Antibody Fv designs against a YCII-related domain-containing protein from Planctomycetota

The target is a YCII-related domain-containing protein from Planctomycetota, possibly a single domain of it: MPDAPTPEEGETIAEHFAYYERLLAEGTLILAGRTLEPPFIGLMLFRADSPQAAQAVVDADPAVARGVMRARVQPYRVALHGHFSP

The starting Fv, numbered sequentially along each chain, was: VH: QVHLVQSGAEVKEPGSSVTVSCKASGGIFYTLRISWVRQAPGQGLEWMGGIFVFYNIRTSAQRFQGRVTFTADESTTTVYMDLSSLRSDDTAVYYCARIELSFRKKKGKKQSYYFISWGQGTLVTVSS VL: EIVMTQSPATLSLSSGERATLSCRASRSKGNRLAWYQQKPGQAPRLLIYDASTRATGFSARFAGSGSGTEFTLTISSLQSEDSAIYYCQQFNSFLSATFGQGTKVEIK

Predicted starting complex, target first:
């Protein structure tokens, strides 16, 4: 995440956020957030049918596509979950 | 639906500062994108600047650079606009407004933005 | 920065007439244009976004059209509650917006 984004970087970050809002509305995204202390990392948990499908979700993120952010995706299995208010 | 409720009217002396608050309810506060727009009596709408709370990204119109500051307080779900060095021509109704994005399904299309909801406005009168 | 120019400044019509409001942008942003209605003493209300998509709560009498640099708001069969000032608006970039100067619609 850039410290002091340029206007173009700021617009890409806004589109990045909107991308995950859309995935949430479509039922793909389970949860998204970020750390509140350095290092600042975004964390997104989403459904995908294959590693290739998961990579496609990441590659379609405007921030990743335009090089504003770097991302890594890996399989994750939920063992336990609770209820919470963000 | 996010509701925006603003602080009450203010009367100020030239050279002083004003803080207008915009309390948000009914949504997730830190995901909000808030702009400030003012309207002098009998005049049109003038964009002043805004804040994207999640990233603390702030932008102001060139004519207000150095005099306007936008801040957010998560504990009270309130966004603030601070305007300093007030002049009589700063007399206006000040609105906060929430930016929303239109979801664009087509690949490569840039997002479309609009002001989906507005606060009720805060009259700031700067005596001449 | 985009400059938005509206015409006419004032449109004075009888009830039932068709109002046509124009908005011209100095640069093209495709169909990314919004219209707002503002009645006296009230905050603006979103009326149209994406040039032609009507916001919830507005009658089909309101229709937006255009793209590129030329946009039109049409009010078919004008009613007394339509008396207001109408603003067009585009974003220059994220957070950065510009408004037209407004068209006042009056019912005779």
């Amino acid at each position: 995440m850039p410290d002091a984004p340029t206007p173009e970087e700021g617009e890409t970050i806004a589109e990045h956020f909107a991308y995950y809002e859309r995935l949430l509305a479509e039922g793909t995204l389970i949860l998204a957030g970020r750390t509140l202390e350095p290092p600042f990392i975004g964390l997104m948990l989403f459904r995908a049918d294959s590693p290739q499908a998961a990579q496609a979700v990441v590659d379609a993120d405007p921030a990743v596509a335009r090089g504003v952010m770097r991302a890594r995706v890996q399989p994750y299995r939920v063992a336990l979950h609770g209820h919470f208010s963000p | 639906q996010v509701h925006l409720v603003q602080s009450g009217a203010e009367v100020k002396e030239p050279g002083s500062s004003v803080t207008v608050s915009c309390k948000a309810s009914g949504g997730i506060f830190y995901t909000l994108r808030i702009s400030w727009v003012r309207q002098a009596p009998g005049q049109g709408l003038e964009w002043m600047g805004g804040i994207f709370v999640f990233y603390n990204i702030r932008t102001s119109a060139q004519r207000f650079q150095g005099r306007v500051t936008f801040t957010a307080d998560e504990s009270t779900t309130t966004v603030y606009m601070d305007l300093s060095s007030l002049r009589s021509d700063d007399t206006a109704v000040y609105y906060c407004a929430r930016i929303e994005l239109s979801f664009r399904k087509k690949k490569g299309k840039k997002q479309s933005y609009y002001f989906i909801s507005w606060g009720q406005g805060t009259l700031v009168t700067v005596s001449s | 920065e985009i400059v938005m120019t509206q015409s006419p400044a004032t449109l004075s019509l009888s009830s039932g007439e068709r109002a046509t409001l124009s908005c011209r942008a100095s640069r093209s942003k495709g169909n990314r244009l919004a219209w707002y209605q503002q009645k006296p003493g009230q905050a603006p209300r979103l009326l149209i976004y994406d040039a032609s998509t009507r916001a919830t709560g507005f009658s089909a009498r309101f229709a937006g059209s255009g793209s590129g640099t030329e946009f039109t708001l049409t009010i078919s069969s004008l009613q007394s509650e339509d008396s207001a000032i109408y603003y067009c608006q585009q974003f220059n970039s994220f957070l950065s917006a510009t408004f037209g100067q407004g068209t006042k619609v009056e019912i005779k």

All structures and outcomes here are computed predictions, with no binding measurements behind them.

The first round made the heavy-chain swap F103Y in CDR-H3, which was predicted to be tolerated, with no real change. The phenylalanine had rested against E21 and R22 on a target helix, while the tyrosine kept only R22. The added hydroxyl found no partner on the target, and the starting design stayed in place.

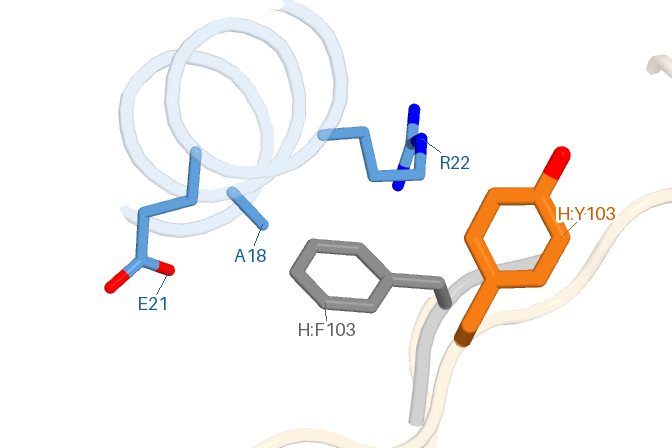
Heavy-chain F103Y near target A18, E21 and R22, with the old side chain gray, the new one orange and target residues blue. Each close-up shows one of several predicted models, with close polar atoms joined by dashes; the description keeps to bonds found in a majority of the models.

Heavy-chain R33P, in CDR-H1, was also predicted to be tolerated. The arginine had formed a salt bridge with target E21, whereas proline made no lasting contact. Heavy-chain Y55 gained a hydrogen bond to target H16, and heavy-chain E100 no longer sat near the like charge of E21. These shifts may have offset the lost bridge. The swap was not kept.

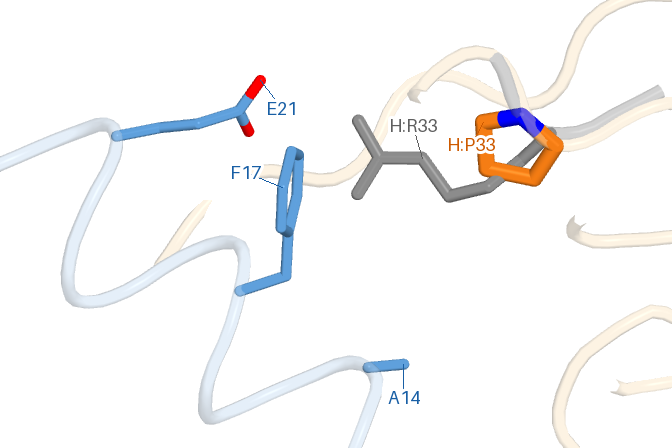
Heavy-chain R33P with target A14, F17 and E21.

For heavy-chain R104G, in CDR-H3, the prediction was advantageous. The arginine had hydrogen-bonded to target R22 through the backbone, and glycine had no steady contact. However, heavy-chain F103 and K109 each gained a backbone hydrogen bond to R22, and heavy-chain L101 reached target E21. Glycine's flexibility, or the removal of a positive charge near R22, may have let the loop settle. This became the best design so far.

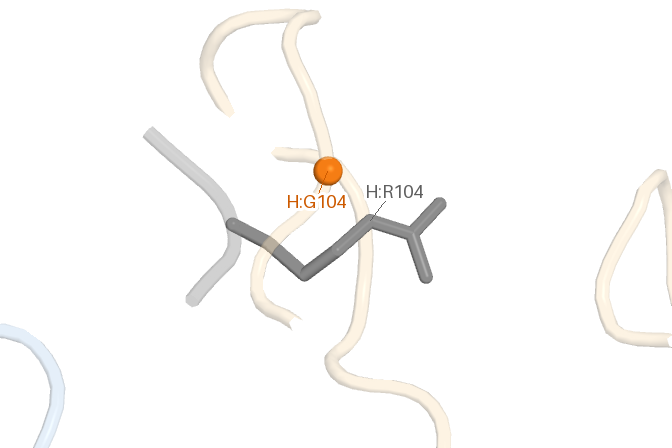
Heavy-chain R104G, with the old binder laid onto the new pose and no target residue close enough to draw.

The next round, heavy-chain R33H, was predicted to be severely damaging and was discarded. The variant could not be placed reliably on the target. Histidine is shorter than arginine and mostly uncharged, so it is a poor salt-bridge partner for target E21. That alone cannot explain the result, since proline had been tolerated here, albeit before R104G.

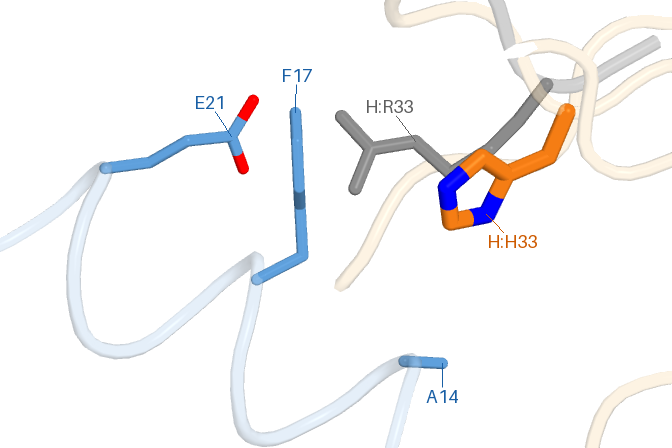
Heavy-chain R33H with target A14, F17 and E21.

Heavy-chain Y30S and light-chain K29I, made together in the first CDR of each chain, were predicted to be damaging and were dropped. Neither position held a steady target contact before or after. Elsewhere, heavy-chain F103 and light-chain F94 lost backbone hydrogen bonds to target R22 and E11 respectively, though heavy-chain G104 gained one to R22. The effect was presumably indirect and cannot be assigned to either swap.

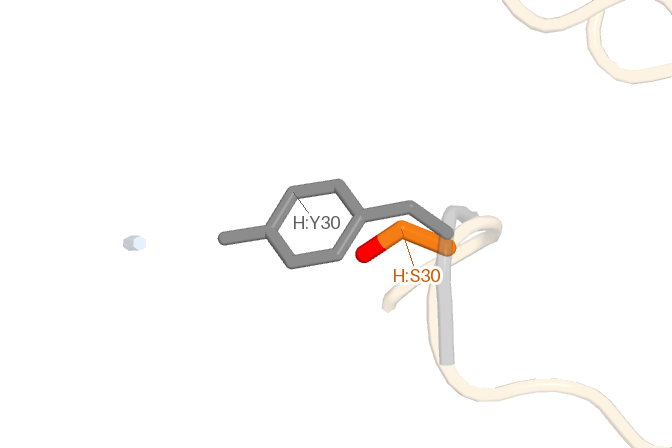
Heavy-chain Y30S, with no target residue near enough to be shown.

Light-chain S93G, in CDR-L3, was predicted to be tolerated. Serine only grazed target E11, and glycine did the same. The hydroxyl apparently contributed little in this pose, and the best design so far was unchanged.

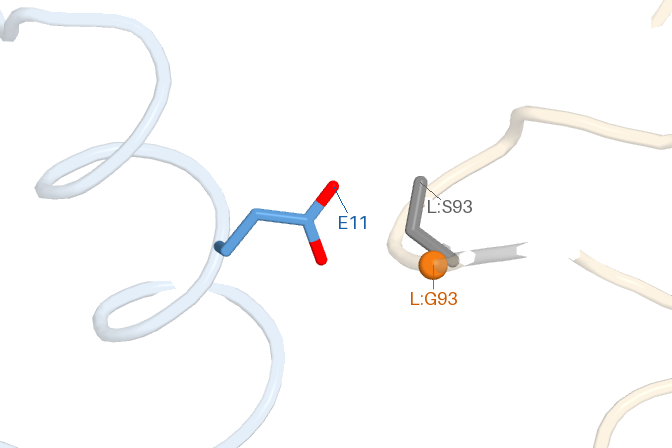
Light-chain S93G beside target E11.

At the neighboring position, light-chain F94L came out as tolerated in the prediction and was not adopted. Leucine kept the backbone hydrogen bond to target E11 and the contact with A14, but lost the ring's packing against E11. Light-chain S93 and L95 picked up contacts with E11 and A14, while some CDR-H3 contacts lapsed. A smaller hydrophobic side chain seemed enough to cover the target's alanine.

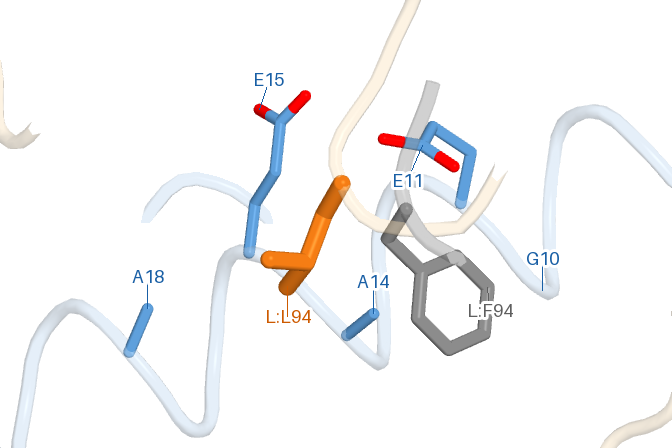
Light-chain F94L with target G10, E11, A14, E15 and A18.

The heavy-chain swap K109T, in CDR-H3, was predicted to be tolerated, with no gain to carry forward. Both residues made a backbone hydrogen bond to target R22. Such a bond depends mainly on where the loop lies, which probably explains why the lysine's length and charge were dispensable.

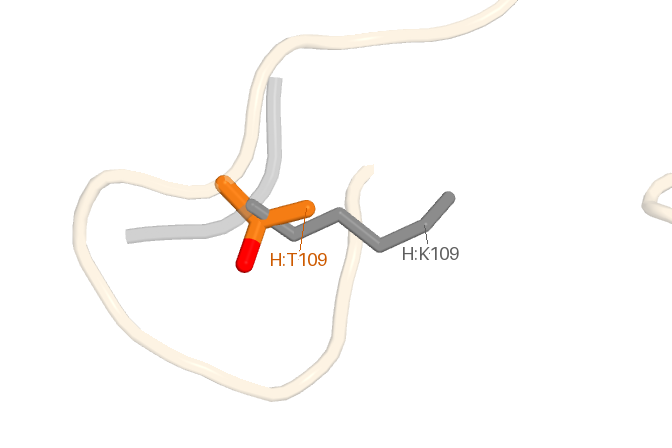
Heavy-chain K109T, with no target residue within drawing range.

Heavy-chain T31V/F54Y, spanning CDR-H1 and CDR-H2, was predicted to be advantageous and became the best design so far. Valine lay against target F17 as threonine had, with a methyl in place of the hydroxyl, a plausible match for an aromatic ring. Tyrosine kept the phenylalanine's contacts with target F17 and the strand residue R34. It also restored a backbone hydrogen bond to R34 seen in the starting design. Neither swap was tested alone, so the credit belongs to the pair.

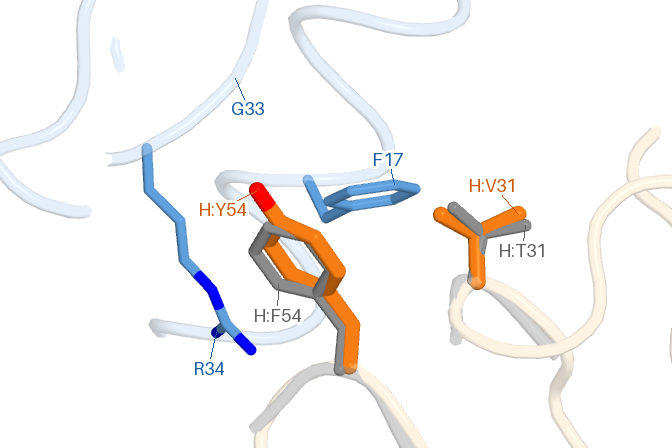
Heavy-chain T31V/F54Y with target F17, G33 and R34.

Pairing heavy-chain V31Y with light-chain F94N was predicted to be highly damaging, and the pair was rejected. Valine had touched target F17, while the phenylalanine had covered target G10, E11 and A14. No trustworthy binding arrangement emerged for the variant. Tyrosine may have been too bulky beside F17, or asparagine too polar for the helix surface, or both.

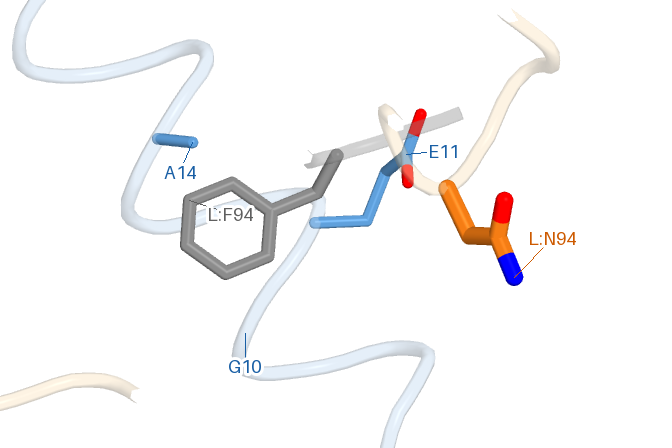
Light-chain F94N near target G10, E11 and A14, with the variant laid onto the earlier design's pose.

The round with heavy-chain V31I/I57L was predicted to be advantageous, and both swaps entered the best design so far. Isoleucine kept the contact with target F17 and offered an extra carbon for hydrophobic packing. In CDR-H2, leucine at position 57 retained target G10 but gave up I13. A closer fit against F17 is possible, but the contacts do not explain the gain or separate the two swaps.

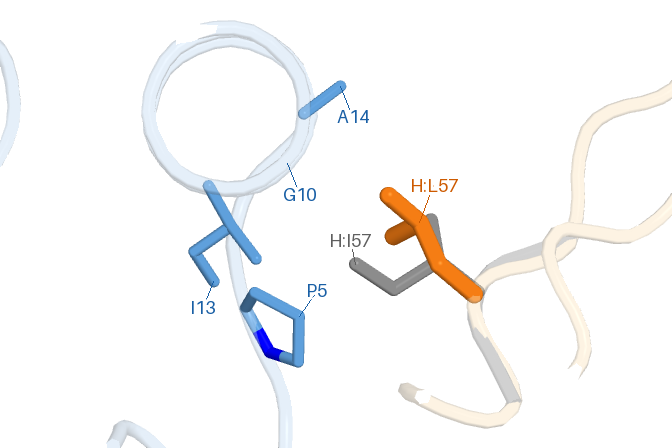
Heavy-chain I57L with target P5, G10, I13 and A14.

A strongly damaging outcome was predicted for heavy-chain F52W/Y113S, which was set aside. In CDR-H2, F52 had touched target F17, and tryptophan spread onto I13 and A14 as well. In CDR-H3, Y113 had only brushed target A18, and serine lost that contact. Hydrogen bonds from heavy-chain K109 to target R22 and from light-chain S93 to target E11 disappeared. The larger ring may have displaced the helix, or losing the tyrosine may have left CDR-H3 less supported.

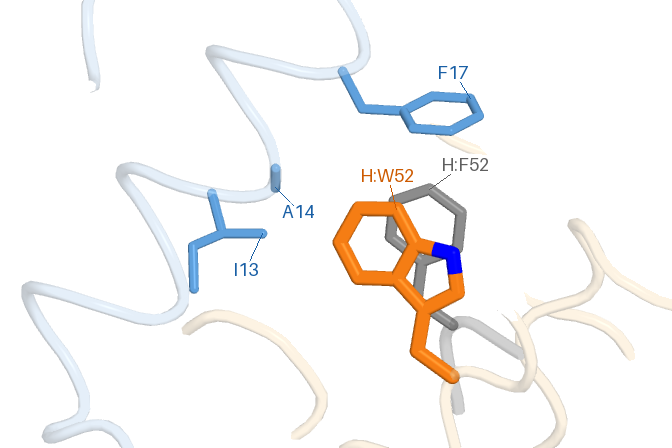
Heavy-chain F52W with target I13, A14 and F17.

Heavy-chain I31M was predicted to be damaging, so isoleucine stayed. Methionine still touched target F17, and the only other change, heavy-chain E100 no longer lying close to target E21, would not explain a loss. A compact, branched side chain may fit against F17 better than a long, flexible one.

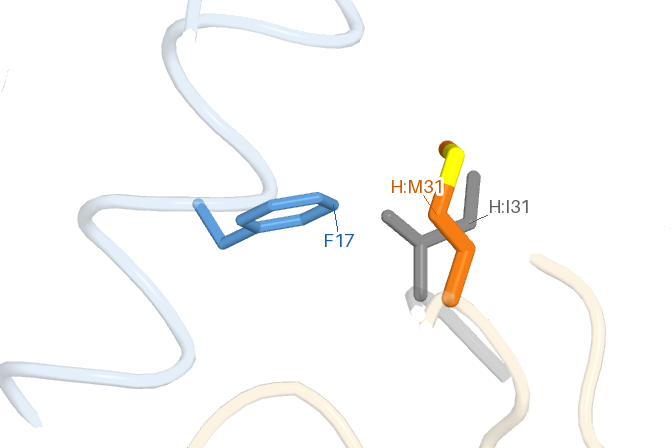
Heavy-chain I31M beside target F17.

The prediction for heavy-chain L57F/F103W was damaging, and neither swap was retained. Phenylalanine added target P5 to the leucine's contact with G10, and tryptophan added target A25 to E21 and R22. The hydrogen bond to target E11 passed from light-chain S93 to a backbone bond with light-chain F94. The larger rings touched more of the target, but one or both may have fitted less well.

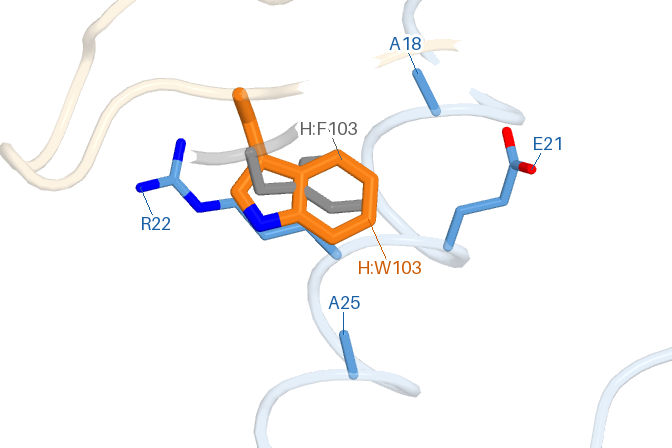
Heavy-chain F103W with target A18, E21, R22 and A25.

Heavy-chain R33K/Y55R was predicted to be very damaging and was abandoned. Lysine preserved the salt bridge to target E21. In CDR-H2, Y55 had covered the target's hydrophobic M1, I13 and F17, whereas arginine kept only I13 of these and brought its positive charge next to target R34. Heavy-chain Y54 also lost its backbone hydrogen bond to R34. Repulsion and lost packing make Y55R the likelier cause, although it was not tested alone.

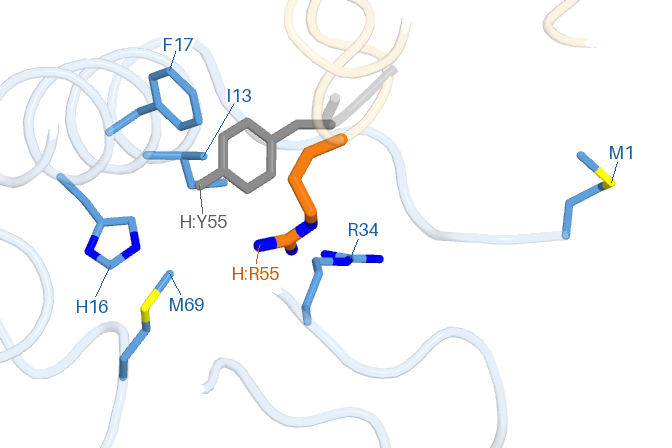
Heavy-chain Y55R with target M1, I13, H16, F17, R34 and M69.

Heavy-chain K109N with light-chain F94L was predicted to be tolerated, leaving the best design so far as it was. Asparagine maintained the backbone hydrogen bond to target R22, and leucine covered target A14 as phenylalanine had. This agreed with the earlier single swaps at both positions.

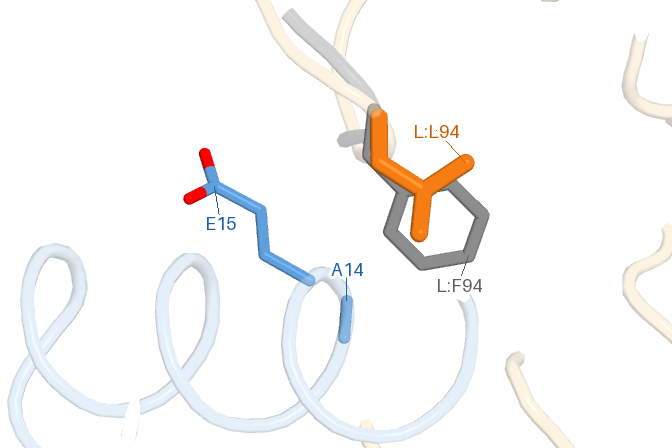
Light-chain F94L with target A14 and E15.

In CDR-H3, heavy-chain L101H was predicted to be damaging and was not kept. Leucine had rested on target A18, while histidine turned to target E21 and hydrogen-bonded to it. The hydrogen bonds from heavy-chain K109 to target R22 and light-chain S93 to target E11 were lost, though light-chain F94 gained a backbone bond to E11. The new polar contacts apparently did not make up for uncovering the alanine and disturbing the neighboring bonds.

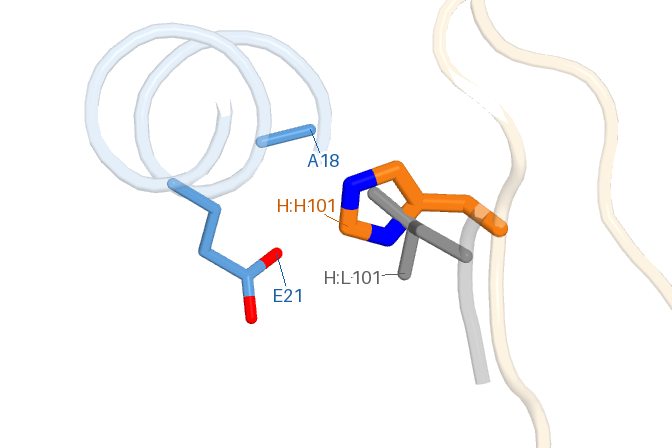
Heavy-chain L101H with target A18 and E21.

The best design overall carried heavy-chain T31I/F54Y/I57L/R104G and an unchanged light chain. It was predicted to be a large improvement on the start, with a confidently modelled interface.

Its sequence was: VH: QVHLVQSGAEVKEPGSSVTVSCKASGGIFYILRISWVRQAPGQGLEWMGGIFVYYNLRTSAQRFQGRVTFTADESTTTVYMDLSSLRSDDTAVYYCARIELSFGKKKGKKQSYYFISWGQGTLVTVSS VL: EIVMTQSPATLSLSSGERATLSCRASRSKGNRLAWYQQKPGQAPRLLIYDASTRATGFSARFAGSGSGTEFTLTISSLQSEDSAIYYCQQFNSFLSATFGQGTKVEIK

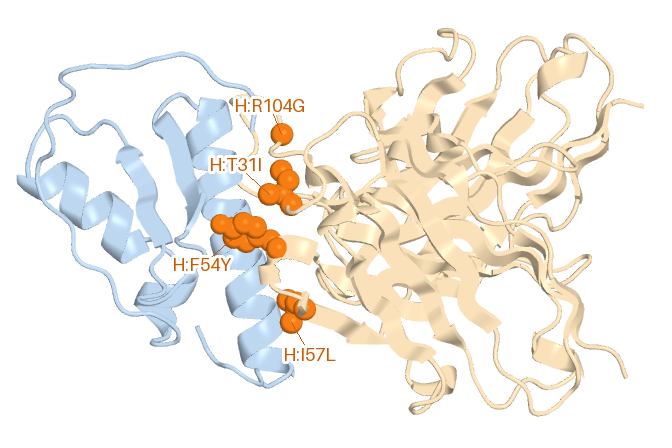
The final complex, with the target pale blue, the binder pale orange and side chains that differ from the start as orange spheres.

The predictions favored a binder that covers the target's helical face from G10 to R22 and reaches R34 on the strand. Target F17 was the hydrophobic center, surrounded by heavy-chain I31, F52, Y54 and Y55. The best combination had a branched aliphatic residue at position 31, aromatics at the other three, and leucine at heavy-chain 57 over target G10. The target's A14 and A18 suited hydrophobic partners, namely phenylalanine or leucine at light-chain 94 and leucine at heavy-chain 101.

Near target R22, the predictions favored glycine at heavy-chain 104, accepted phenylalanine or tyrosine at 103, and allowed lysine, threonine or asparagine at 109, where the bond used the backbone. Arginine at heavy-chain 33 was the safest partner for target E21, although the proline result suggested its salt bridge was not essential.

The predictions argued against histidine at heavy-chain 33 or 101 and methionine at heavy-chain 31. Less certainly, because they came from paired swaps, they also disfavored a positive charge beside target R34, a polar residue at light-chain 94, and larger rings at heavy-chain 31, 52, 57 or 103. Touching more of the target did not by itself improve predicted binding.